# A minibinder against a DUF1801 protein from Boseongicola

The starting design was a 67-residue helical minibinder, modelled against a DUF1801 domain-containing protein from Boseongicola sp. All structures and effects described here came from structure prediction, not measurement, and real binding may differ.

Target sequence: MVKYTAETPQAYLSELDEDWRKERLLAIRAIIQDTVPELSEGIAYGMLGFERDGSVFCHLNAQRAFVGLYLGDVARLDPDGELTSDLNVGKGCIRVRKSDDLDVLRTLIELKADLPDDTGGC

Starting binder sequence: SKDSMSEEEEDEFIDAVIYVIMAFPLPPRIHRLASRLIRAGSVDALSEKEFEELAAFIREKLGRLQQ

Co-folded model of the target and the binder:
Amino acid sequence: MVKYTAETPQAYLSELDEDWRKERLLAIRAIIQDTVPELSEGIAYGMLGFERDGSVFCHLNAQRAFVGLYLGDVARLDPDGELTSDLNVGKGCIRVRKSDDLDVLRTLIELKADLPDDTGGC
Amino acid sequence: SKDSMSEEEEDEFIDAVIYVIMAFPLPPRIHRLASRLIRAGSVDALSEKEFEELAAFIREKLGRLQQ
């Protein structure tokens, strides 16, 4: 059976390799849920997905070499790059590494939560 | 080509796919290819033709998002 065919968050979590990526993913998941408790957790595209009011807020996934936190356009949250200067940042993602400081993620999630859901759209 | 990708290029491709799914609804076939890729965490989950089909879609949508 394919390892990542989970249809629920609990199945997803139970099927993760027992390594630093699972530990970091669980920590980030807790930050998301503590910071924006109204989010509905589910599975989309084989990843954890968090939704508010029918819109995707973020995705969270353990990748081969990092834990991906997909917040959308990170530049809207940190236009000067000051918050994320020590993180591995793509246009729509933060690639969380084994030793990265997670406190900045809480700040970014708070900033996104305070934005109207339609500010990142068309 | 799929077989010439480094691990870093593969990770960047997967991240690009995830970025696009957050911005655009996907046609059902592209949705299935993207889901298979993301669940496996590897381009090996796709044939060369399937990879090229997904990559072309992603490249076109990324061009629109970066305008």

The binder's first helix lay across the target's strands and neighbouring loops. Its Glu10 and Asp11 formed salt bridges with target Arg64, and its Asp15 paired with target Arg95. Further along, binder Ile18 and Met22 rested on a patch that included target Met47, His59 and Tyr70. The second helix and the loop before it gathered around target Tyr45, while binder Arg39 reached target Tyr4.

Each new design was made from, and compared with, the working design, meaning the best one up to that point.

## Ala16Ser

Ala16Ser, in the first helix, was predicted to be harmless. Alanine had no consistent contact with the target, and serine only grazed target Lys91. A small hydroxyl group at the margin of the interface seemed to make little difference, and the starting design remained the working design.

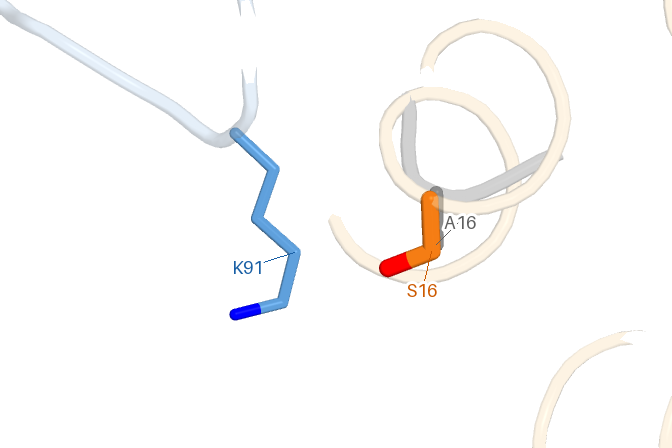
Ala16Ser near target Lys91, with the old side chain in gray, the new one in orange and target residues in blue. In every panel, a dashed line is a polar contact in that particular model; the text follows the consensus of the predictions, so the two can differ.

## Asp15His

With Asp15His, the design ranked far lower. In the first helix, aspartate had made a salt bridge with target Arg95 and a hydrogen bond with Tyr70, while lying against Phe66, Tyr70 and Cys93. With histidine, the binder could not be placed reliably on the target. A bulkier, largely neutral ring was probably a poor replacement for a compact carboxylate here, and aspartate stayed.

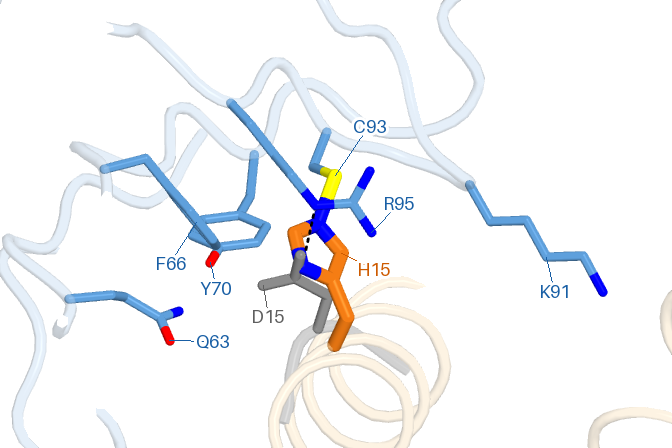
Asp15His with target Phe66, Tyr70, Cys93 and Arg95.

## Arg39Lys

Exchanging Arg39 for lysine in the second helix left the ranking about the same. Both side chains lay against target Tyr4 and Gly46. Each offers a long aliphatic stem with a positive tip, which may explain why they were interchangeable in this setting. The working design kept arginine.

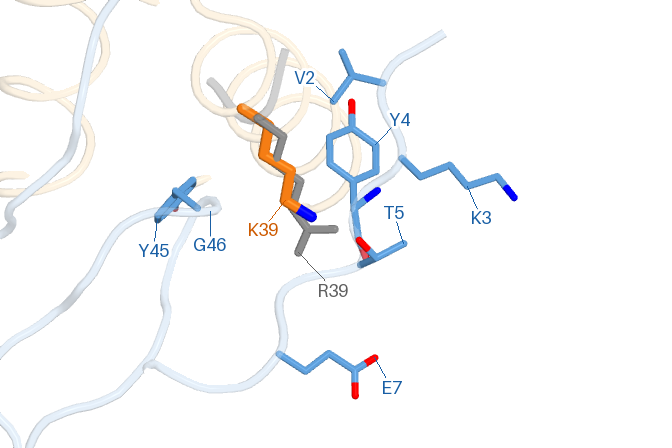
Arg39Lys beside target Tyr4 and Gly46.

## Ala34Val

Ala34Val, also in the second helix, brought neither a predicted gain nor a loss. Valine touched target Tyr45 as alanine had, but binder Ile38 lost its own contact with that ring. The extra bulk may simply have traded one contact for another, and it was not carried forward.

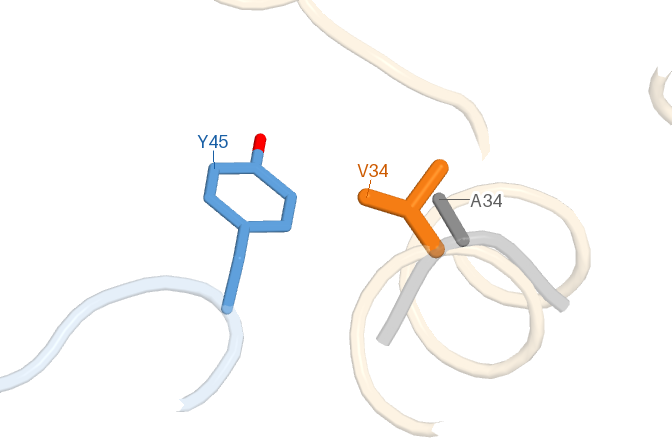
Ala34Val against target Tyr45.

## Leu26Trp

Leu26Trp, in the loop between the first two helices, made a poorer predicted binder. Tryptophan kept leucine's contact with target Tyr45, and binder Arg39 gained a salt bridge with target Glu15, but binder Ile38 came away from Tyr45. The large indole may have crowded the residues around the tyrosine. Ile38 had lost the same contact harmlessly with Ala34Val, so that alone did not explain the drop. Leucine was retained.

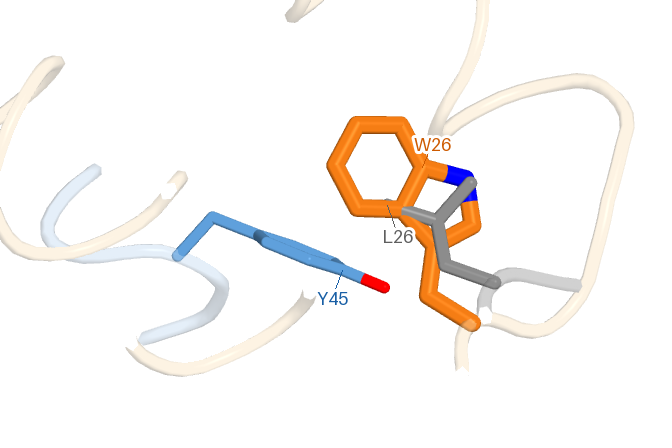
Leu26Trp against target Tyr45.

## Glu7Ala

The ranking was essentially unchanged by Glu7Ala, near the start of the first helix. Glutamate had lain against target Arg64, with a backbone hydrogen bond between them, whereas alanine hardly reached it. Binder Glu10 and Asp11 supplied the salt bridges to that arginine, which probably made Glu7 dispensable. The substitution was not adopted.

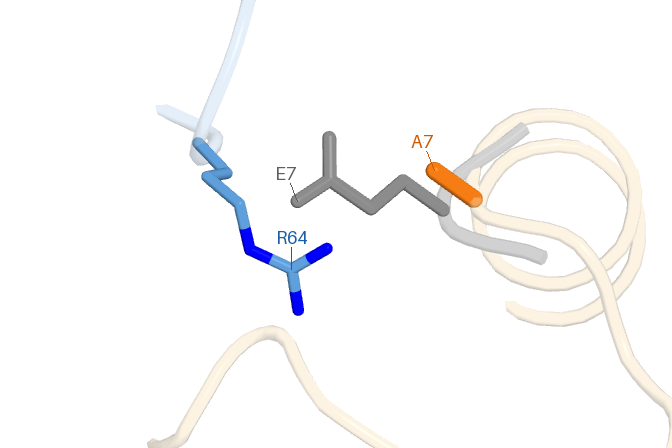
Glu7Ala beside target Arg64.

## Ala16Ser and Ser35Asp

Together, Ala16Ser and Ser35Asp ranked higher. Ser16 again only brushed target Lys91, and Asp35, in the second helix, rested on target Tyr45 as serine had. The new contacts arose elsewhere: binder Arg39 hydrogen-bonded to the backbone of target Ala6, and binder Phe24 met target Cys122.

Since Ala16Ser alone had been neutral, Asp35 was the likelier contributor, though it was never tried by itself. Sitting one helical turn from Arg39, its negative charge may have helped orient the arginine. Both substitutions entered the working design.

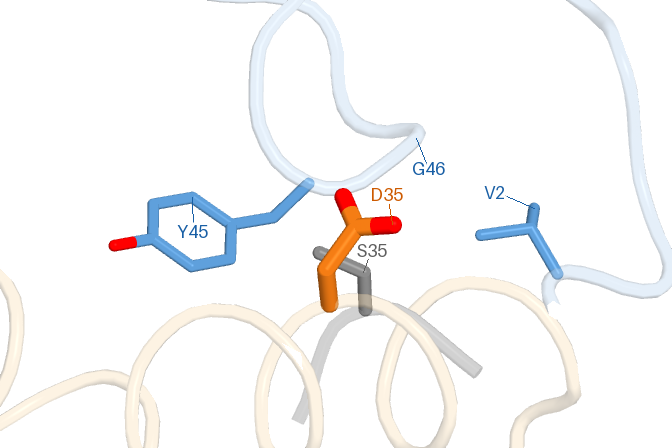
Ser35Asp with target Val2, Tyr45 and Gly46.

## Asp15Asn and Ala23Val

Combining Asp15Asn and Ala23Val in the first helix gave a predicted loss. Asparagine kept the hydrogen bond to target Tyr70 and added one to the backbone of Lys91, but gave up the Arg95 salt bridge and the packing on Tyr70 and Cys93. Valine lacked alanine's faint contact with the target's C-terminal tail, and the recently gained contacts of binder Phe24 and Arg39 disappeared.

Removing the charge at position 15 was a plausible cause, consistent with the histidine result, but Val23 could have shared responsibility. Neither was kept.

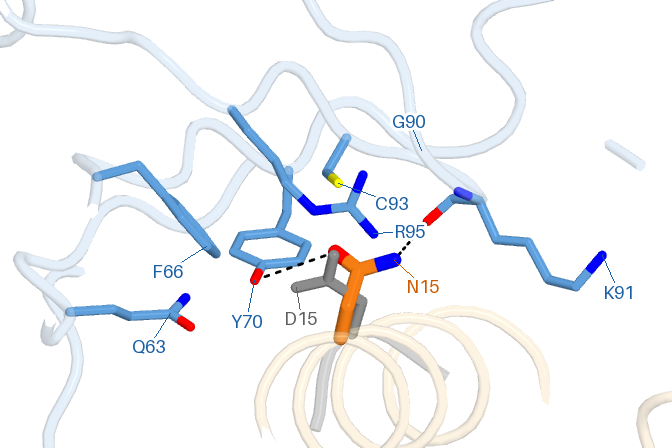
Asp15Asn with target Tyr70, Lys91, Cys93 and Arg95.

## Ile21Arg and Ala23Glu

The design carrying Ile21Arg and Ala23Glu, both in the first helix, was a much poorer predicted binder. Arginine lay on target Tyr45 like isoleucine and added hydrogen bonds to Tyr45 and His59. Residue 23, now glutamate, skimmed target Gly72 and Asp73 instead of the tail. Binder Phe24 lost target Cys122, and binder Arg39 lost its bond to target Ala6.

A long charged side chain may have fitted badly beside Tyr45, or glutamate may have been repelled by Asp73. The two effects could not be separated, and the pair was discarded.

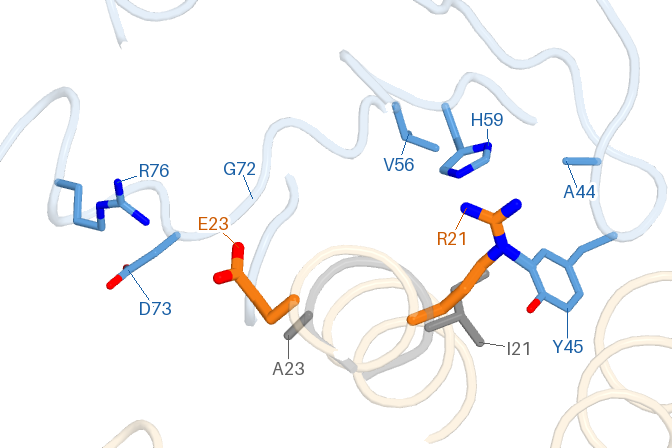
Ile21Arg and Ala23Glu with target Tyr45, His59, Gly72 and Asp73.

## Arg39Leu and Leu65Ile

Arg39Leu with Leu65Ile was predicted to be harmful. Arginine had touched target Gly46 and bonded to the backbone of Ala6, while leucine, whose side chain cannot form hydrogen bonds, settled against Tyr4 and Thr5. Position 65, in the third helix, had no lasting target contact with either residue. Binder Met22 gained target Val56, and binder Phe24 lost Cys122.

Losing the polar, positive tip at position 39 would fit the earlier tolerance of lysine, although an effect of Ile65 on the binder's fold could not be excluded. The working design was unchanged.

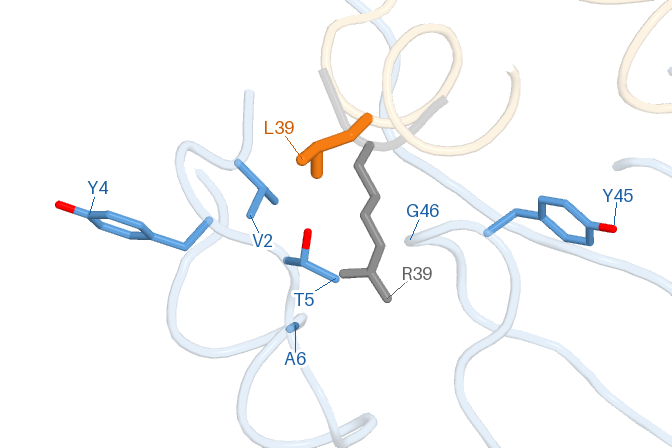
Arg39Leu with target Tyr4, Thr5, Ala6 and Gly46.

## Glu8Lys

Reversing a charge in the first helix with Glu8Lys had no clear effect on the ranking. Neither residue engaged the target consistently. Binder Phe24 lost its contact with target Cys122, suggesting that this contact was worth little. Glutamate stayed in place.

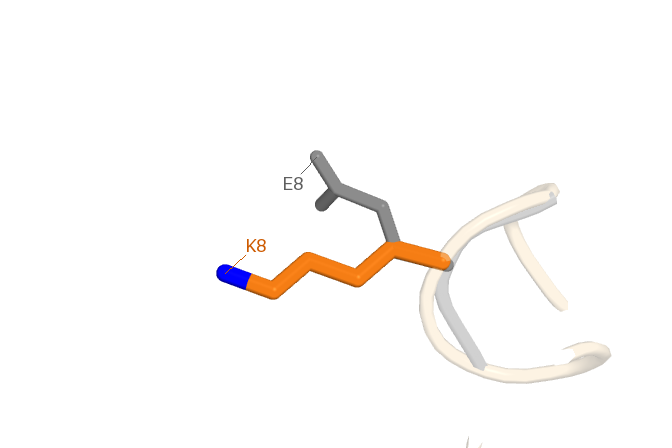
Glu8Lys, with no target residue close enough to be drawn.

## Gly41Leu

Gly41Leu, in the loop after the second helix, made a better predicted binder. Glycine had only just reached target Arg64, whereas leucine packed against Tyr4 and Gln63, probably filling space that had been left open. Binder Glu8 also formed a salt bridge with target Arg95, while binder Met22 lost Gly72 and binder Phe24 lost Cys122. Leu41 joined the working design.

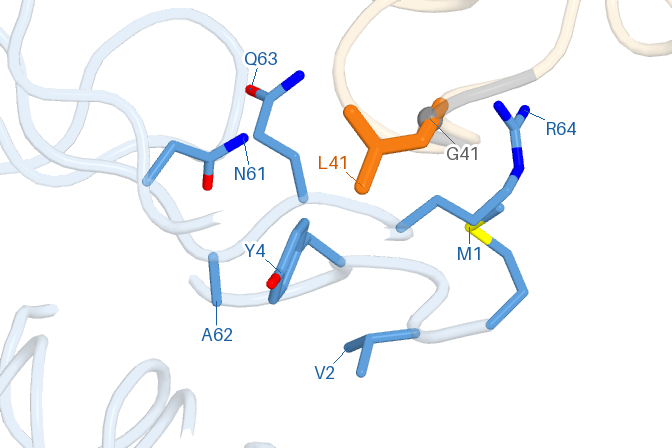
Gly41Leu among target Tyr4, Gln63 and Arg64.

## Leu41Phe

Leu41Phe at the same loop position produced a large predicted loss. Phenylalanine still touched target Gln63 but met Phe66 instead of Tyr4. The binder lost the Glu7 backbone bond to target Arg64, the Glu8 salt bridge to Arg95 and the Leu26 contact with Tyr45, though its Asp15 gained Cys93 and its Met22 regained Gly72.

Such scattered changes suggested that the rigid ring shifted the binder. The site appeared to have room for leucine but not for this larger, flatter shape, so leucine remained.

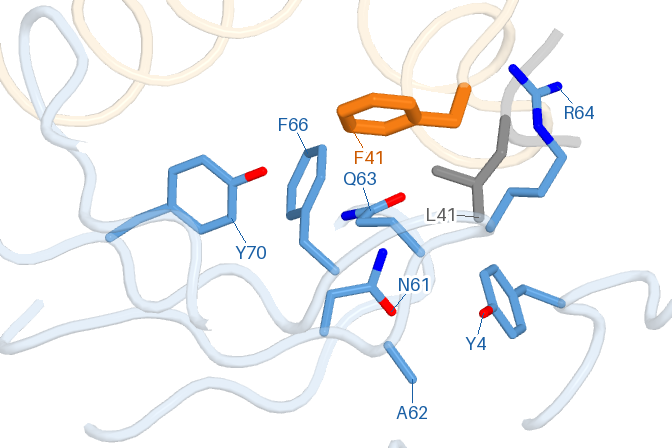
Leu41Phe among target Tyr4, Gln63 and Phe66.

## Ile18Leu

The design with Ile18Leu, in the first helix, ranked far lower. Both isomers packed on target Met47 and Tyr70, but with leucine the neighbouring binder Asp15 lost its hydrogen bond to Tyr70. The Glu7 bond to target Arg64 and the Glu8 bridge to Arg95 also went, while binder Met22 regained Gly72.

Leucine branches one carbon further from the backbone, and that difference may have unseated the helix enough to disturb its polar contacts. Isoleucine was kept.

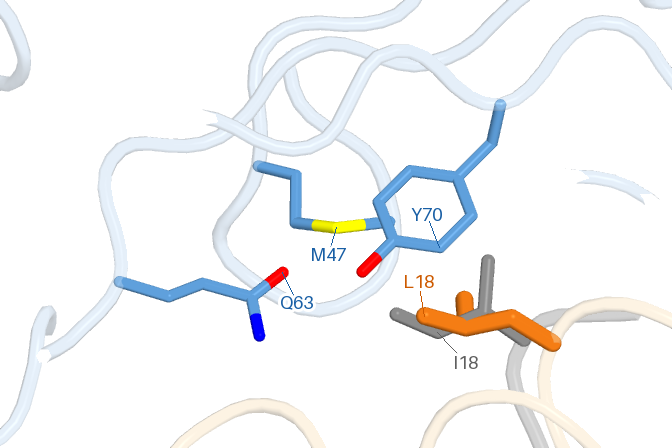
Ile18Leu against target Met47 and Tyr70.

## Ile21Ala

Shortening Ile21 to alanine was predicted to be helpful. The methyl group still touched target Tyr45, and other residues of the first helix gained contacts: Asp15 with target Cys93, Tyr19 with Asp73, and Met22 with Val56. Less bulk may have let the helix settle more closely, a reading compatible with the poor showing of the Arg21 design. Ala21 was carried forward.

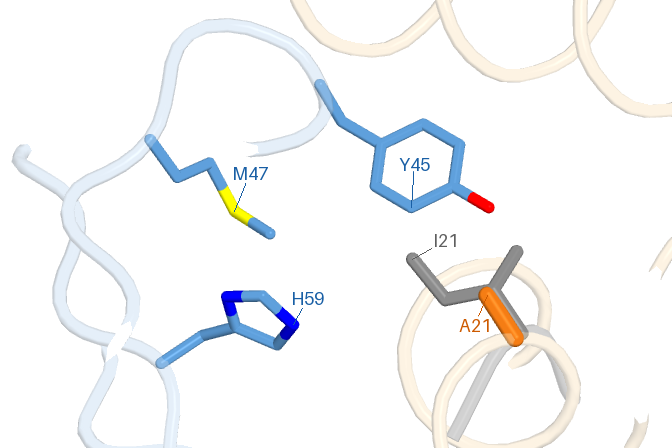
Ile21Ala with target Tyr45, Met47 and His59.

## Tyr19Ala

Tyr19Ala, in the same helix, ranked lower. Tyrosine had stretched across target Gly72, Asp73, Lys91 and Gly92, while alanine made only glancing contact with Lys91. Glycines leave the backbone exposed for a flat ring to lie on, and a methyl group presumably could not cover that surface. Tyrosine was retained.

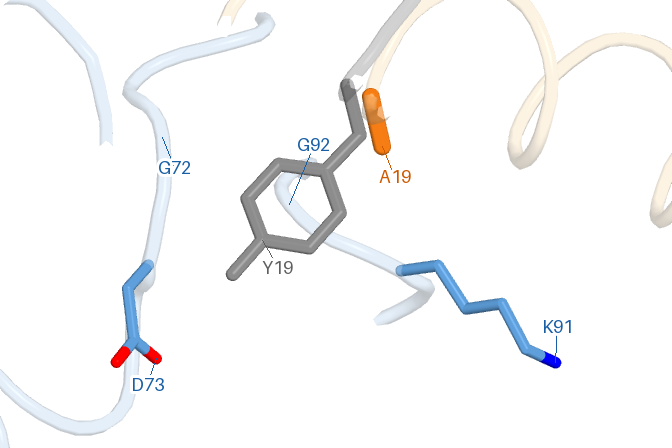
Tyr19Ala with target Gly72, Asp73, Lys91 and Gly92.

## The final design

The best design carried Ala16Ser, Ile21Ala, Ser35Asp and Gly41Leu. It ranked far higher than the starting design, and its interface was predicted with confidence.

Final binder sequence: SKDSMSEEEEDEFIDSVIYVAMAFPLPPRIHRLADRLIRALSVDALSEKEFEELAAFIREKLGRLQQ

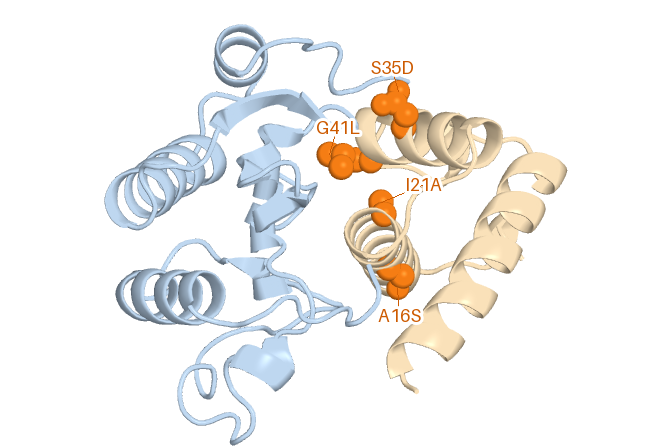
The final complex, with the target in pale blue, the binder in pale orange and the side chains that differ from the start as orange spheres.

## What the predictions favored

On the first helix, the predictions favored aspartate at binder position 15, facing target Arg95 and Tyr70, and isoleucine at 18 against Met47 and Tyr70. They also preferred tyrosine to alanine at 19, over the target's glycine-containing loops. Binder Met22 and the salt bridges from Glu10 and Asp11 to target Arg64 featured in both the starting and final interfaces, but those residues were never varied.

Around target Tyr45, modest side chains did best: alanine at binder position 21 and leucine at 26, with no benefit from enlarging 34. Near the target's N-terminus, the predictions favored leucine at 41 and probably a long, positive residue at 39, with Asp35 a likely support. Binder positions 7, 8 and 16 tolerated the substitutions tried.

The changes to avoid were large rings at binder positions 15, 26 and 41, leucine at 18, alanine at 19, and the pairing of Arg21 with Glu23. Overall, shape seemed to matter more than added contacts, since extra hydrogen bonds could accompany a predicted loss and a smaller side chain could bring a predicted gain.